Minibinder mutants against a Lachnoclostridium metal-dependent transcriptional regulator

The target was a metal-dependent transcriptional regulator from Lachnoclostridium.

Target sequence: MEDYLEAIYCLQLQTGQVHSIDVAEYLKVSKPSVSGAMKALREKKLVVKEEDGVLHLTEEGKKLAEAVYEKHVFFQRMFTKLGVDEQVAGRDACLVEHAVSDEVFEKLKEKYSHVLENEDQ

Starting binder sequence: SNRMRREAEQFALDVMEGDAEEIGGAVRYQFPQLSPAEAEELRAILQRLADAIDAGDHAAFDRAEGALLRFARRHGLSQEFIRLLGAALRERFQ

Co-folded model of the target and the binder:
Amino acid sequence: MEDYLEAIYCLQLQTGQVHSIDVAEYLKVSKPSVSGAMKALREKKLVVKEEDGVLHLTEEGKKLAEAVYEKHVFFQRMFTKLGVDEQVAGRDACLVEHAVSDEVFEKLKEKYSHVLENEDQ
Amino acid sequence: SNRMRREAEQFALDVMEGDAEEIGGAVRYQFPQLSPAEAEELRAILQRLADAIDAGDHAAFDRAEGALLRFARRHGLSQEFIRLLGAALRERFQ
Repeated sequence: MEDYLEAIYCLQLQTGQVHSIDVAEYLKVSKPSVSGAMKALREKKLVVKEEDGVLHLTEEGKKLAEAVYEKHVFFQRMFTKLGVDEQVAGRDACLVEHAVSDEVFEKLKEKYSHVLENEDQ
Repeated sequence: SNRMRREAEQFALDVMEGDAEEIGGAVRYQFPQLSPAEAEELRAILQRLADAIDAGDHAAFDRAEGALLRFARRHGLSQEFIRLLGAALRERFQ
């Protein structure tokens, strides 16, 4: 669920217009999986679809997508600073971003964000 | 071409994701030349295809695909696009 919201968010920034087929290609998931996910997200009022098939995040959908994306960037930078290979850092950030609660994440940011702002480390 | 194939696959996703009104909207967008009655006929055919897939009913799919192809010929719709659409929908059984 959160992966799909983040994908729509990122694709909208890159291309501006997002269709379900773009999400399938981006996440490398099957078309039936995308269809099921889009139905669920629309039922939860996190995504809307226009007549031309363009997907938009609702206000709540965008808040959730931004929150997941913020966690992704934080953990990817942390892993990169530890010297982890870029592809491994991105993959593990994708896994961790869904596992970490908002409470724990806020504590991590509070304690370690200044370390991550220094791009040379 | 690759663009037409991608458009057909995108339309197939819209059909599978949509309720009756949403499929109707997709039909009107894709085929603005159709009258309201013609668009509703196509919407109903597409609904039968989607329903057949959801039920795992290949015979119902084949009958609805036949209706789709006849509709396309009758109203001068692109045979290439419609065949690509049928193929994209048929892949959903897999």

All structures and binding outcomes here were computed predictions, and none was measured.

The first mutant changed binder methionine 16 to lysine, in helix 1, where the methionine had a backbone hydrogen bond with target Lys39. Swapping in lysine was predicted to leave a weaker binder than the starting design, which remained the current lead. No reliable bound pose emerged. A positive charge so near target Lys39 may have been repelled.

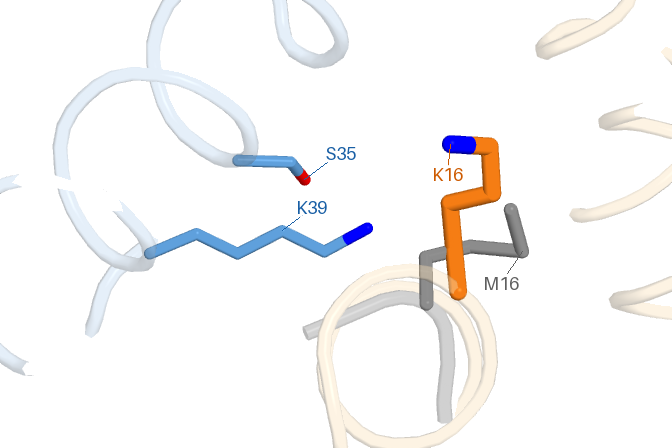
Binder methionine 16 to lysine, overlaid on the earlier pose, with the old side chain gray, the new one orange, and target Ser35 and Lys39 blue. Throughout, dashed lines are the polar contacts of just the one model drawn; a bond that most other predictions lack is treated as absent in the text.

Binder glutamate 9 to tryptophan replaced a helix 1 residue that lay against target Lys31 and formed a salt bridge with it. Binding dropped relative to the current lead, per the model. The complex was poorly defined, possibly because a bulky neutral ring could not replace the charge pair.

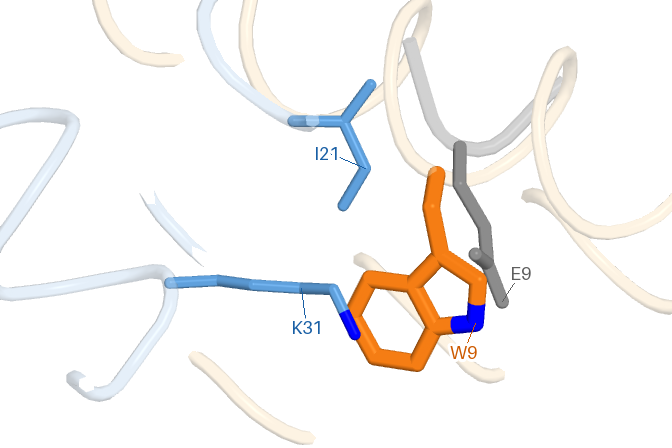
Binder glutamate 9 to tryptophan, with target Ile21 and Lys31.

Binder glutamate 9 to glycine removed that same partner of target Lys31. The takeaway was that predicted binding deteriorated. The binder could not be placed with confidence. The missing salt bridge was again a likely cause, and glycine may also have loosened the helix.

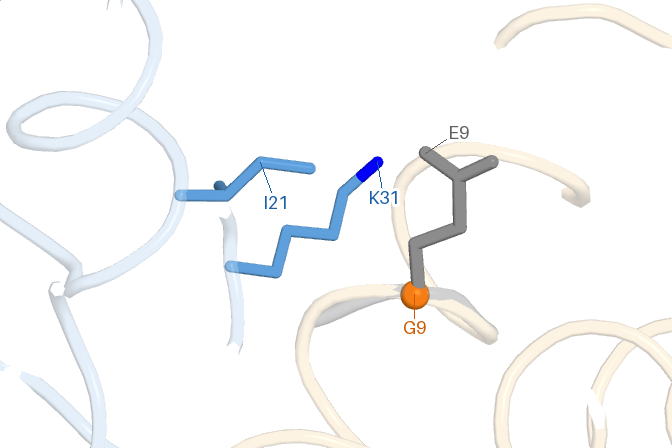
Binder glutamate 9 to glycine, overlaid on the earlier pose, with target Ile21 and Lys31.

Next came binder glutamate 17 to tyrosine, also in helix 1. On the target, this glutamate hydrogen-bonded to Ser20, rested against Ser35, Met38 and Lys49, paired with the charge of Lys49, and had a backbone hydrogen bond with Arg42. Putting in tyrosine was expected to weaken the binder. Its docking was uncertain, and a large uncharged ring probably fitted this polar network badly.

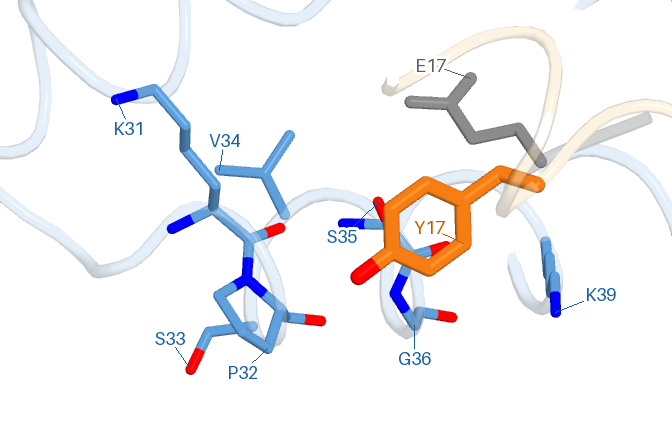
Binder glutamate 17 to tyrosine, overlaid on the earlier pose, with target Lys31 through Gly36 and Lys39.

Binder glutamate 17 to aspartate shortened the acid that reached target Ser20 and Lys49 by one carbon. When it was tried, modelled binding fell. No dependable pose was found, which suggested that the position needed reach as well as charge.

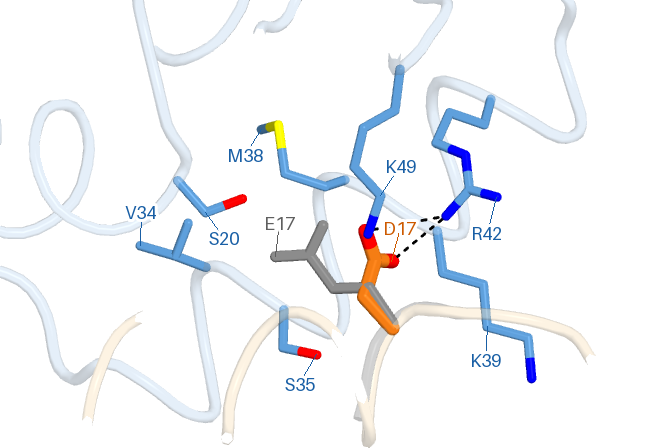
Binder glutamate 17 to aspartate, with target residues including Ser20, Ser35, Met38, Arg42 and Lys49.

Binder aspartate 14 to tryptophan replaced the other helix 1 acid that formed a salt bridge with target Lys49. The computed verdict was poorer binding. The model offered no convincing complex, and either the lost charge or the added bulk could have been responsible.

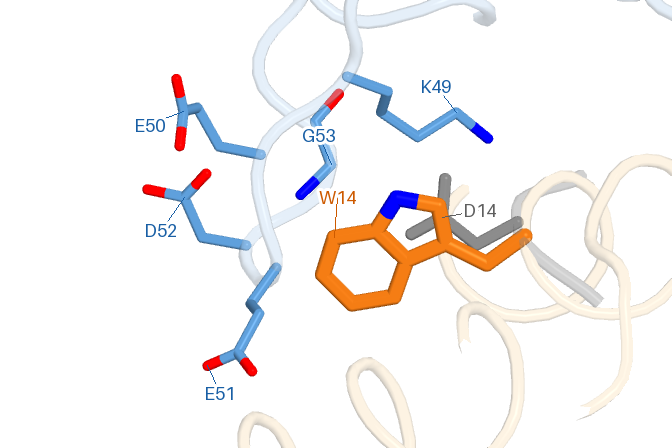
Binder aspartate 14 to tryptophan, overlaid on the earlier pose, with target Lys49 through Gly53.

In helix 2, binder alanine 26 to methionine enlarged a residue that only grazed target Glu51. Swapping in methionine left a weaker binder in the prediction. Its position on the target was unresolved, perhaps because there was little room for a long side chain.

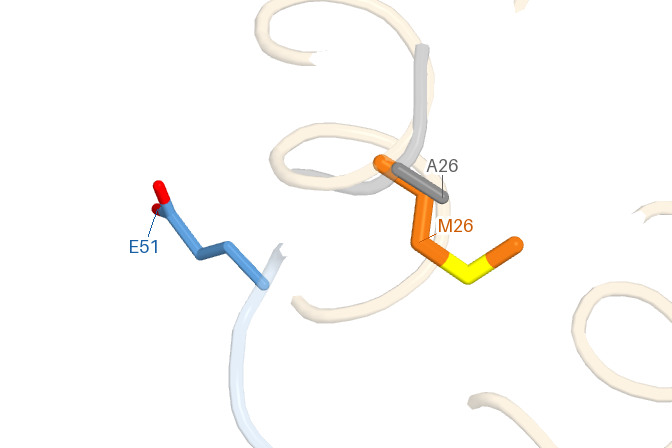
Binder alanine 26 to methionine, overlaid on the earlier pose, with target Glu51.

Binder aspartate 14 to serine put a small polar group in place of the acid paired with target Lys49. Binding declined, according to the model. No trustworthy pose resulted. Since serine added no bulk, the lost charge became the simpler explanation at this position.

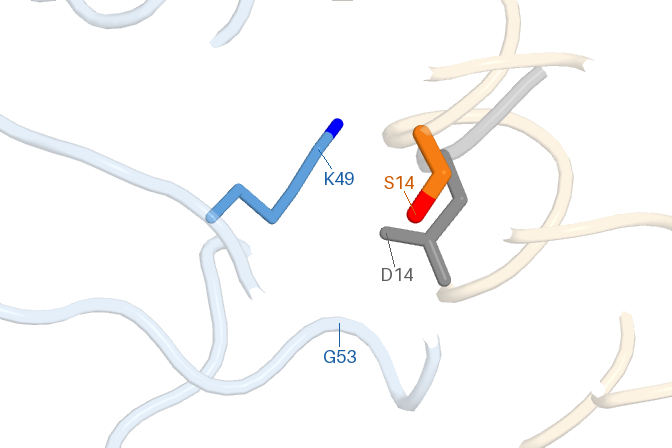
Binder aspartate 14 to serine, with target Lys49 and Gly53.

Binder glycine 25 to tyrosine added a ring where helix 2 had just brushed target Glu51. The upshot was a loss of predicted binding. The arrangement of the two chains was uncertain, and the ring may have obstructed a close approach that glycine allowed.

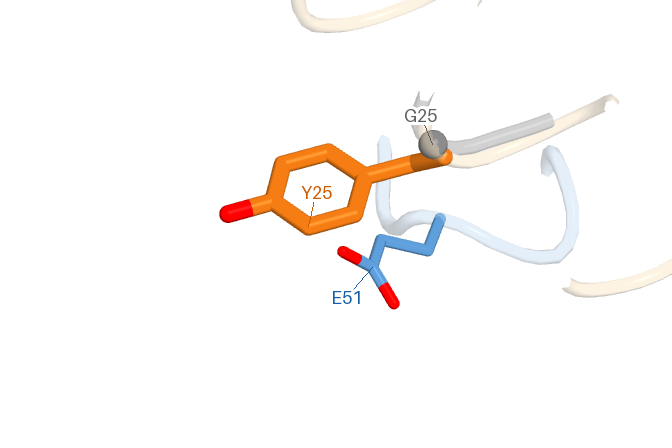
Binder glycine 25 to tyrosine, overlaid on the earlier pose, with target Glu51.

Binder tyrosine 29 to aspartate replaced a helix 2 ring that leaned on target Asp52. With aspartate swapped in, the binder was expected to hold the target less well. It found no well-supported pose. The substitution likely gave up packing surface while bringing a negative charge toward target Glu51 and Asp52.

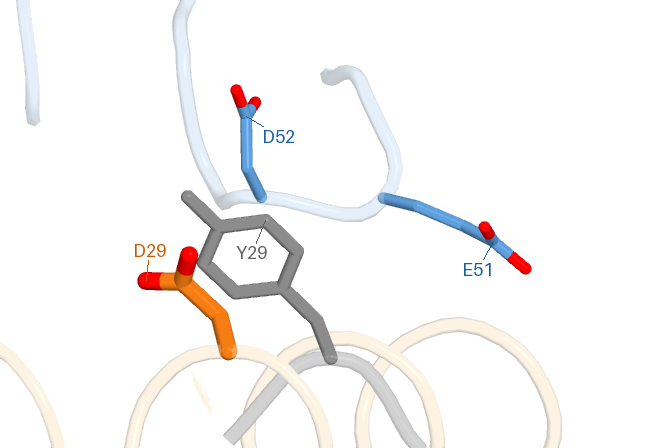
Binder tyrosine 29 to aspartate, with target Glu51 and Asp52.

Binder alanine 26 to glycine trimmed the methyl group from a residue in faint contact with target Glu51. Binding held about steady, per the model. Glycine kept the same faint contact, so the methyl group apparently contributed little. The substitution was not carried forward, and the starting design stayed the current lead.

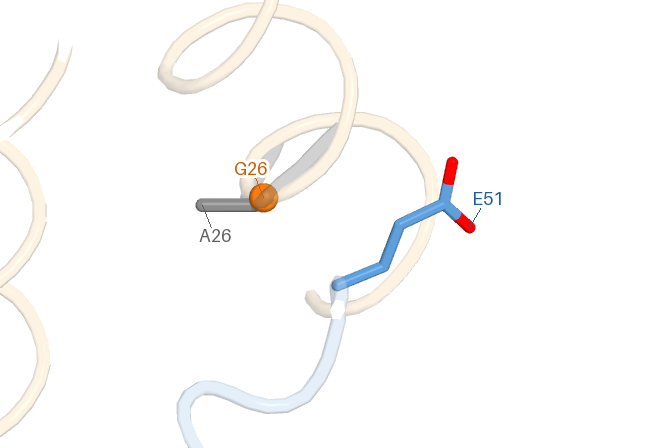
Binder alanine 26 to glycine, with target Glu51.

Binder glycine 25 to arginine placed a long, positive side chain where the glycine had scarcely met target Glu51. The takeaway was weaker computed binding. There was no credible pose in which to look for a salt bridge. Together with the tyrosine mutant, this suggested that space mattered more here than a complementary charge.

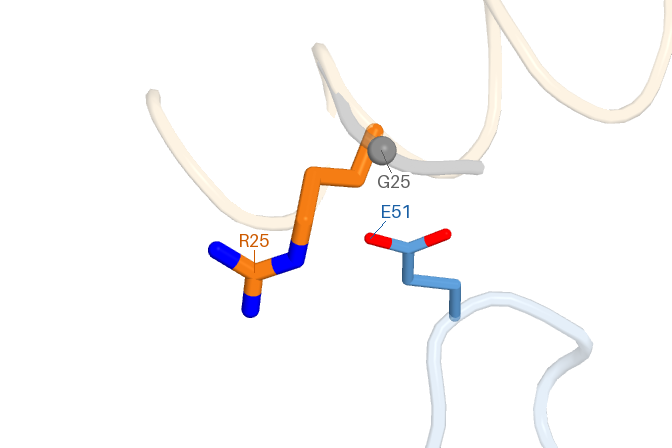
Binder glycine 25 to arginine, with target Glu51.

Binder aspartate 14 to threonine exchanged the salt-bridge partner of target Lys49 for a branched, neutral residue. The exchange was predicted to leave a weaker binder. The bound geometry was again unsettled. Tryptophan, serine and threonine differed in shape but all lacked the negative charge, which pointed to the salt bridge as the feature that mattered.

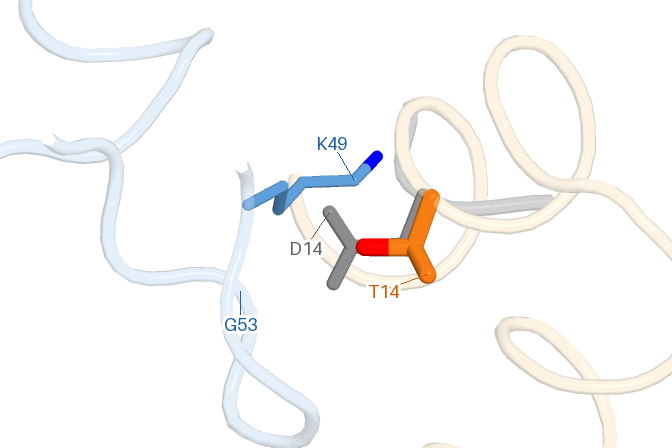
Binder aspartate 14 to threonine, with target Lys49 and Gly53.

Binder leucine 13 to phenylalanine altered a hydrophobic helix 1 residue seated against target Ser20, Ile21 and Lys31. Binding rose sharply, per the model, and this mutant became the current lead. Phenylalanine kept those contacts and also reached target Val34. Elsewhere, binder Glu9 gained packing against target Ile21, and binder Tyr29 against target Glu51. The larger ring probably filled the nonpolar space between target Ile21 and Val34 more completely, and may have helped the neighbouring residues settle onto the surface.

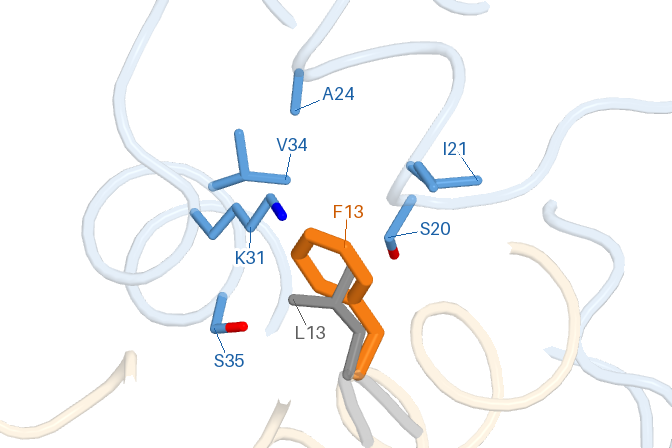
Binder leucine 13 to phenylalanine, with target Ser20, Ile21, Ala24, Lys31, Val34 and Ser35.

With Phe13 carried forward in the binder, the next substitution was glutamate 9 to tyrosine. The glutamate now touched target Ile21 and Lys31 and still formed its salt bridge with the lysine. The modelled result was that binding deteriorated from the current lead. Tyrosine lay against target Lys31 but lost both the salt bridge and the contact with target Ile21. As with tryptophan and glycine, a neutral residue seemed unable to stand in for the acid.

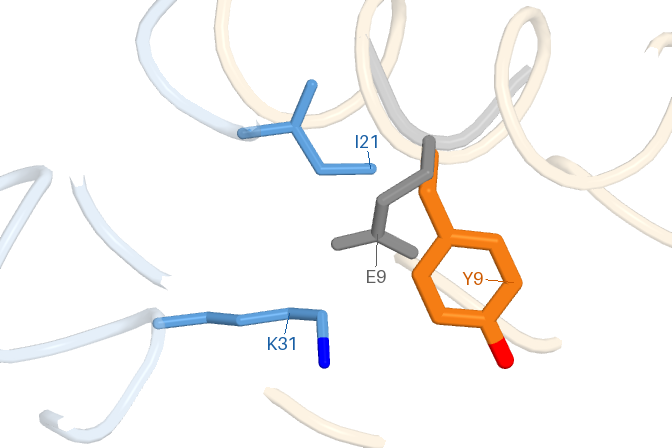
Binder glutamate 9 to tyrosine, with target Ile21 and Lys31.

Binder glutamate 17 to glycine removed a side chain that, in the current lead, hydrogen-bonded to target Ser20, touched target Ser35 and Met38, and paired with target Lys49. The residue also had a backbone hydrogen bond with target Arg42. Swapping in glycine was predicted to leave a far weaker binder. Even with binder Phe13 present, no reliable pose remained, so the improved packing apparently could not make up for the loss of this polar anchor.

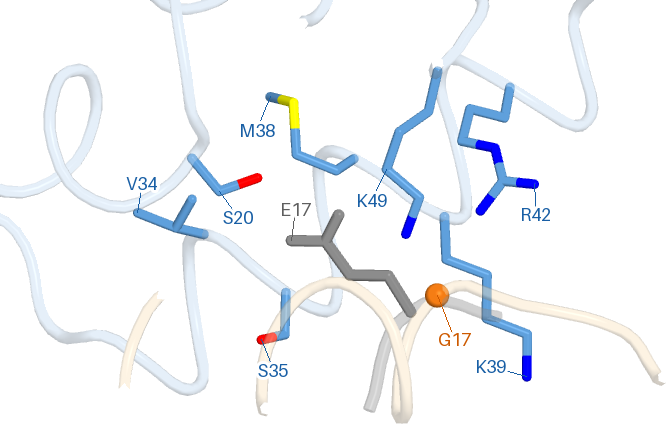
Binder glutamate 17 to glycine, with target residues including Ser20, Ser35, Met38, Arg42 and Lys49.

Binder arginine 6 to histidine changed a helix 1 residue that lay across target Ile21 and formed salt bridges with target Asp22 and Glu25. With histidine tried, computed binding dropped. The ring still touched target Ile21, but the salt bridges were gone. Histidine, shorter and mostly uncharged, was probably a poor match for this acidic patch.

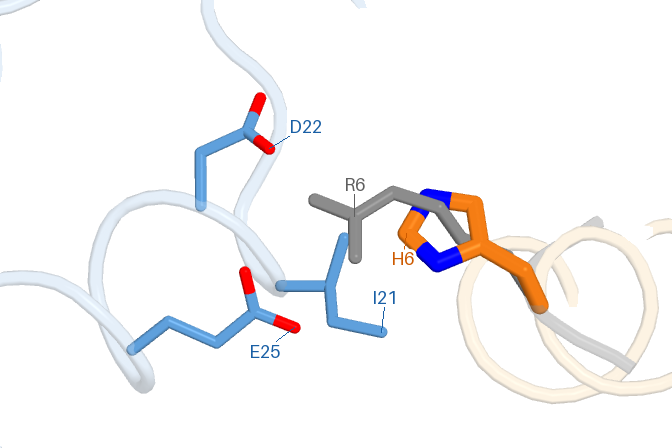
Binder arginine 6 to histidine, with target Ile21, Asp22 and Glu25.

Binder arginine 6 to proline replaced the same partner of target Ile21, Asp22 and Glu25. The takeaway was a large deterioration in predicted binding. Proline made no consistent contact with the target. Packing was also lost between binder Glu9 and target Lys31, and between binder Arg92 and target Pro32. Beyond removing the charge, proline may have distorted helix 1, which would account for the more distant losses.

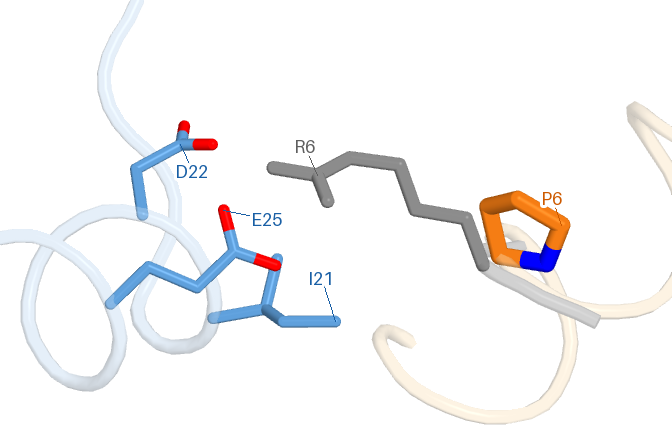
Binder arginine 6 to proline, with target Ile21, Asp22 and Glu25.

In helix 5, binder arginine 92 to glutamine changed a residue that rested on target Lys31 and Pro32 in the current lead. Swapping in glutamine was predicted to give a stronger binder, and this mutant became the current lead. Glutamine stayed against target Lys31, left target Pro32 and hydrogen-bonded to target Ser35. Binder Glu9 stopped packing against target Lys31 but kept its salt bridge. The gain may have come from the hydrogen bond, from removing a positive charge beside the lysine, or from both.

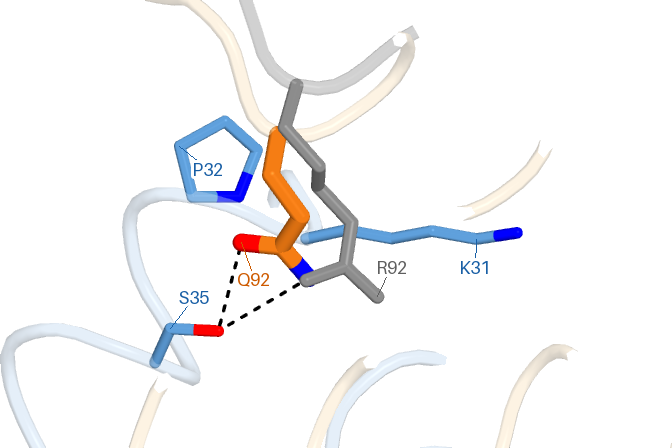
Binder arginine 92 to glutamine, with target Lys31, Pro32 and Ser35.

The best design overall carried leucine 13 to phenylalanine and arginine 92 to glutamine. It had a confidently modelled interface and was predicted to bind far better than the starting design.

Final binder sequence: SNRMRREAEQFAFDVMEGDAEEIGGAVRYQFPQLSPAEAEELRAILQRLADAIDAGDHAAFDRAEGALLRFARRHGLSQEFIRLLGAALREQFQ

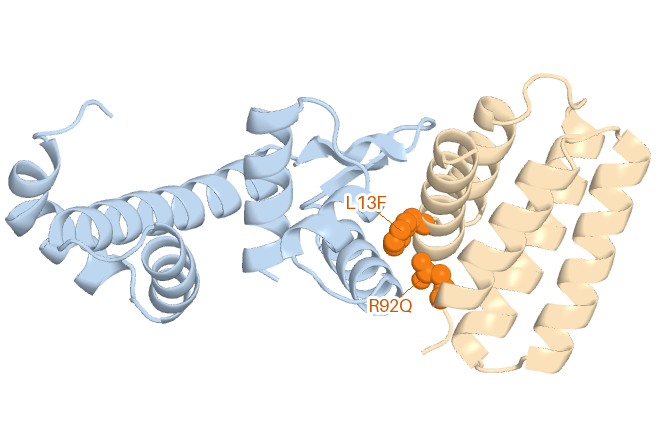
The whole final complex, with the target pale blue, the binder pale orange, and the substituted binder side chains Phe13 and Gln92 as orange spheres.

The predictions favored an interface carried by binder helix 1, with a hydrophobic centre flanked by matched charges. At binder position 13, phenylalanine suited the surface formed by target Ser20, Ile21, Lys31 and Val34 much better than leucine did. Around it, the preferred binder residues were arginine at 6 for target Asp22 and Glu25, glutamate at 9 for target Lys31, and aspartate at 14 for target Lys49. Binder position 17 called for glutamate to reach target Ser20 and Lys49, and even aspartate fell short.

Outside that helix, the predictions favored neutral glutamine over arginine at binder position 92, tyrosine over aspartate at 29, glycine at 25, and alanine or glycine at 26. The final model also paired binder Asp19 and Glu22 with target Arg42, binder Asp54 with target Lys39, and binder Glu91 with target Lys31. Binder Gln10 lay against target His19 and Ile21, and binder Gln94 against target Pro32. No mutant tested the importance of those additional contacts.

The binder changes to avoid, on these predictions, were neutralizing the helix 1 salt bridges, putting glycine or proline at those charged positions, adding bulk at 25 or 26, and bringing like charges together, as lysine at 16 and aspartate at 29 probably did.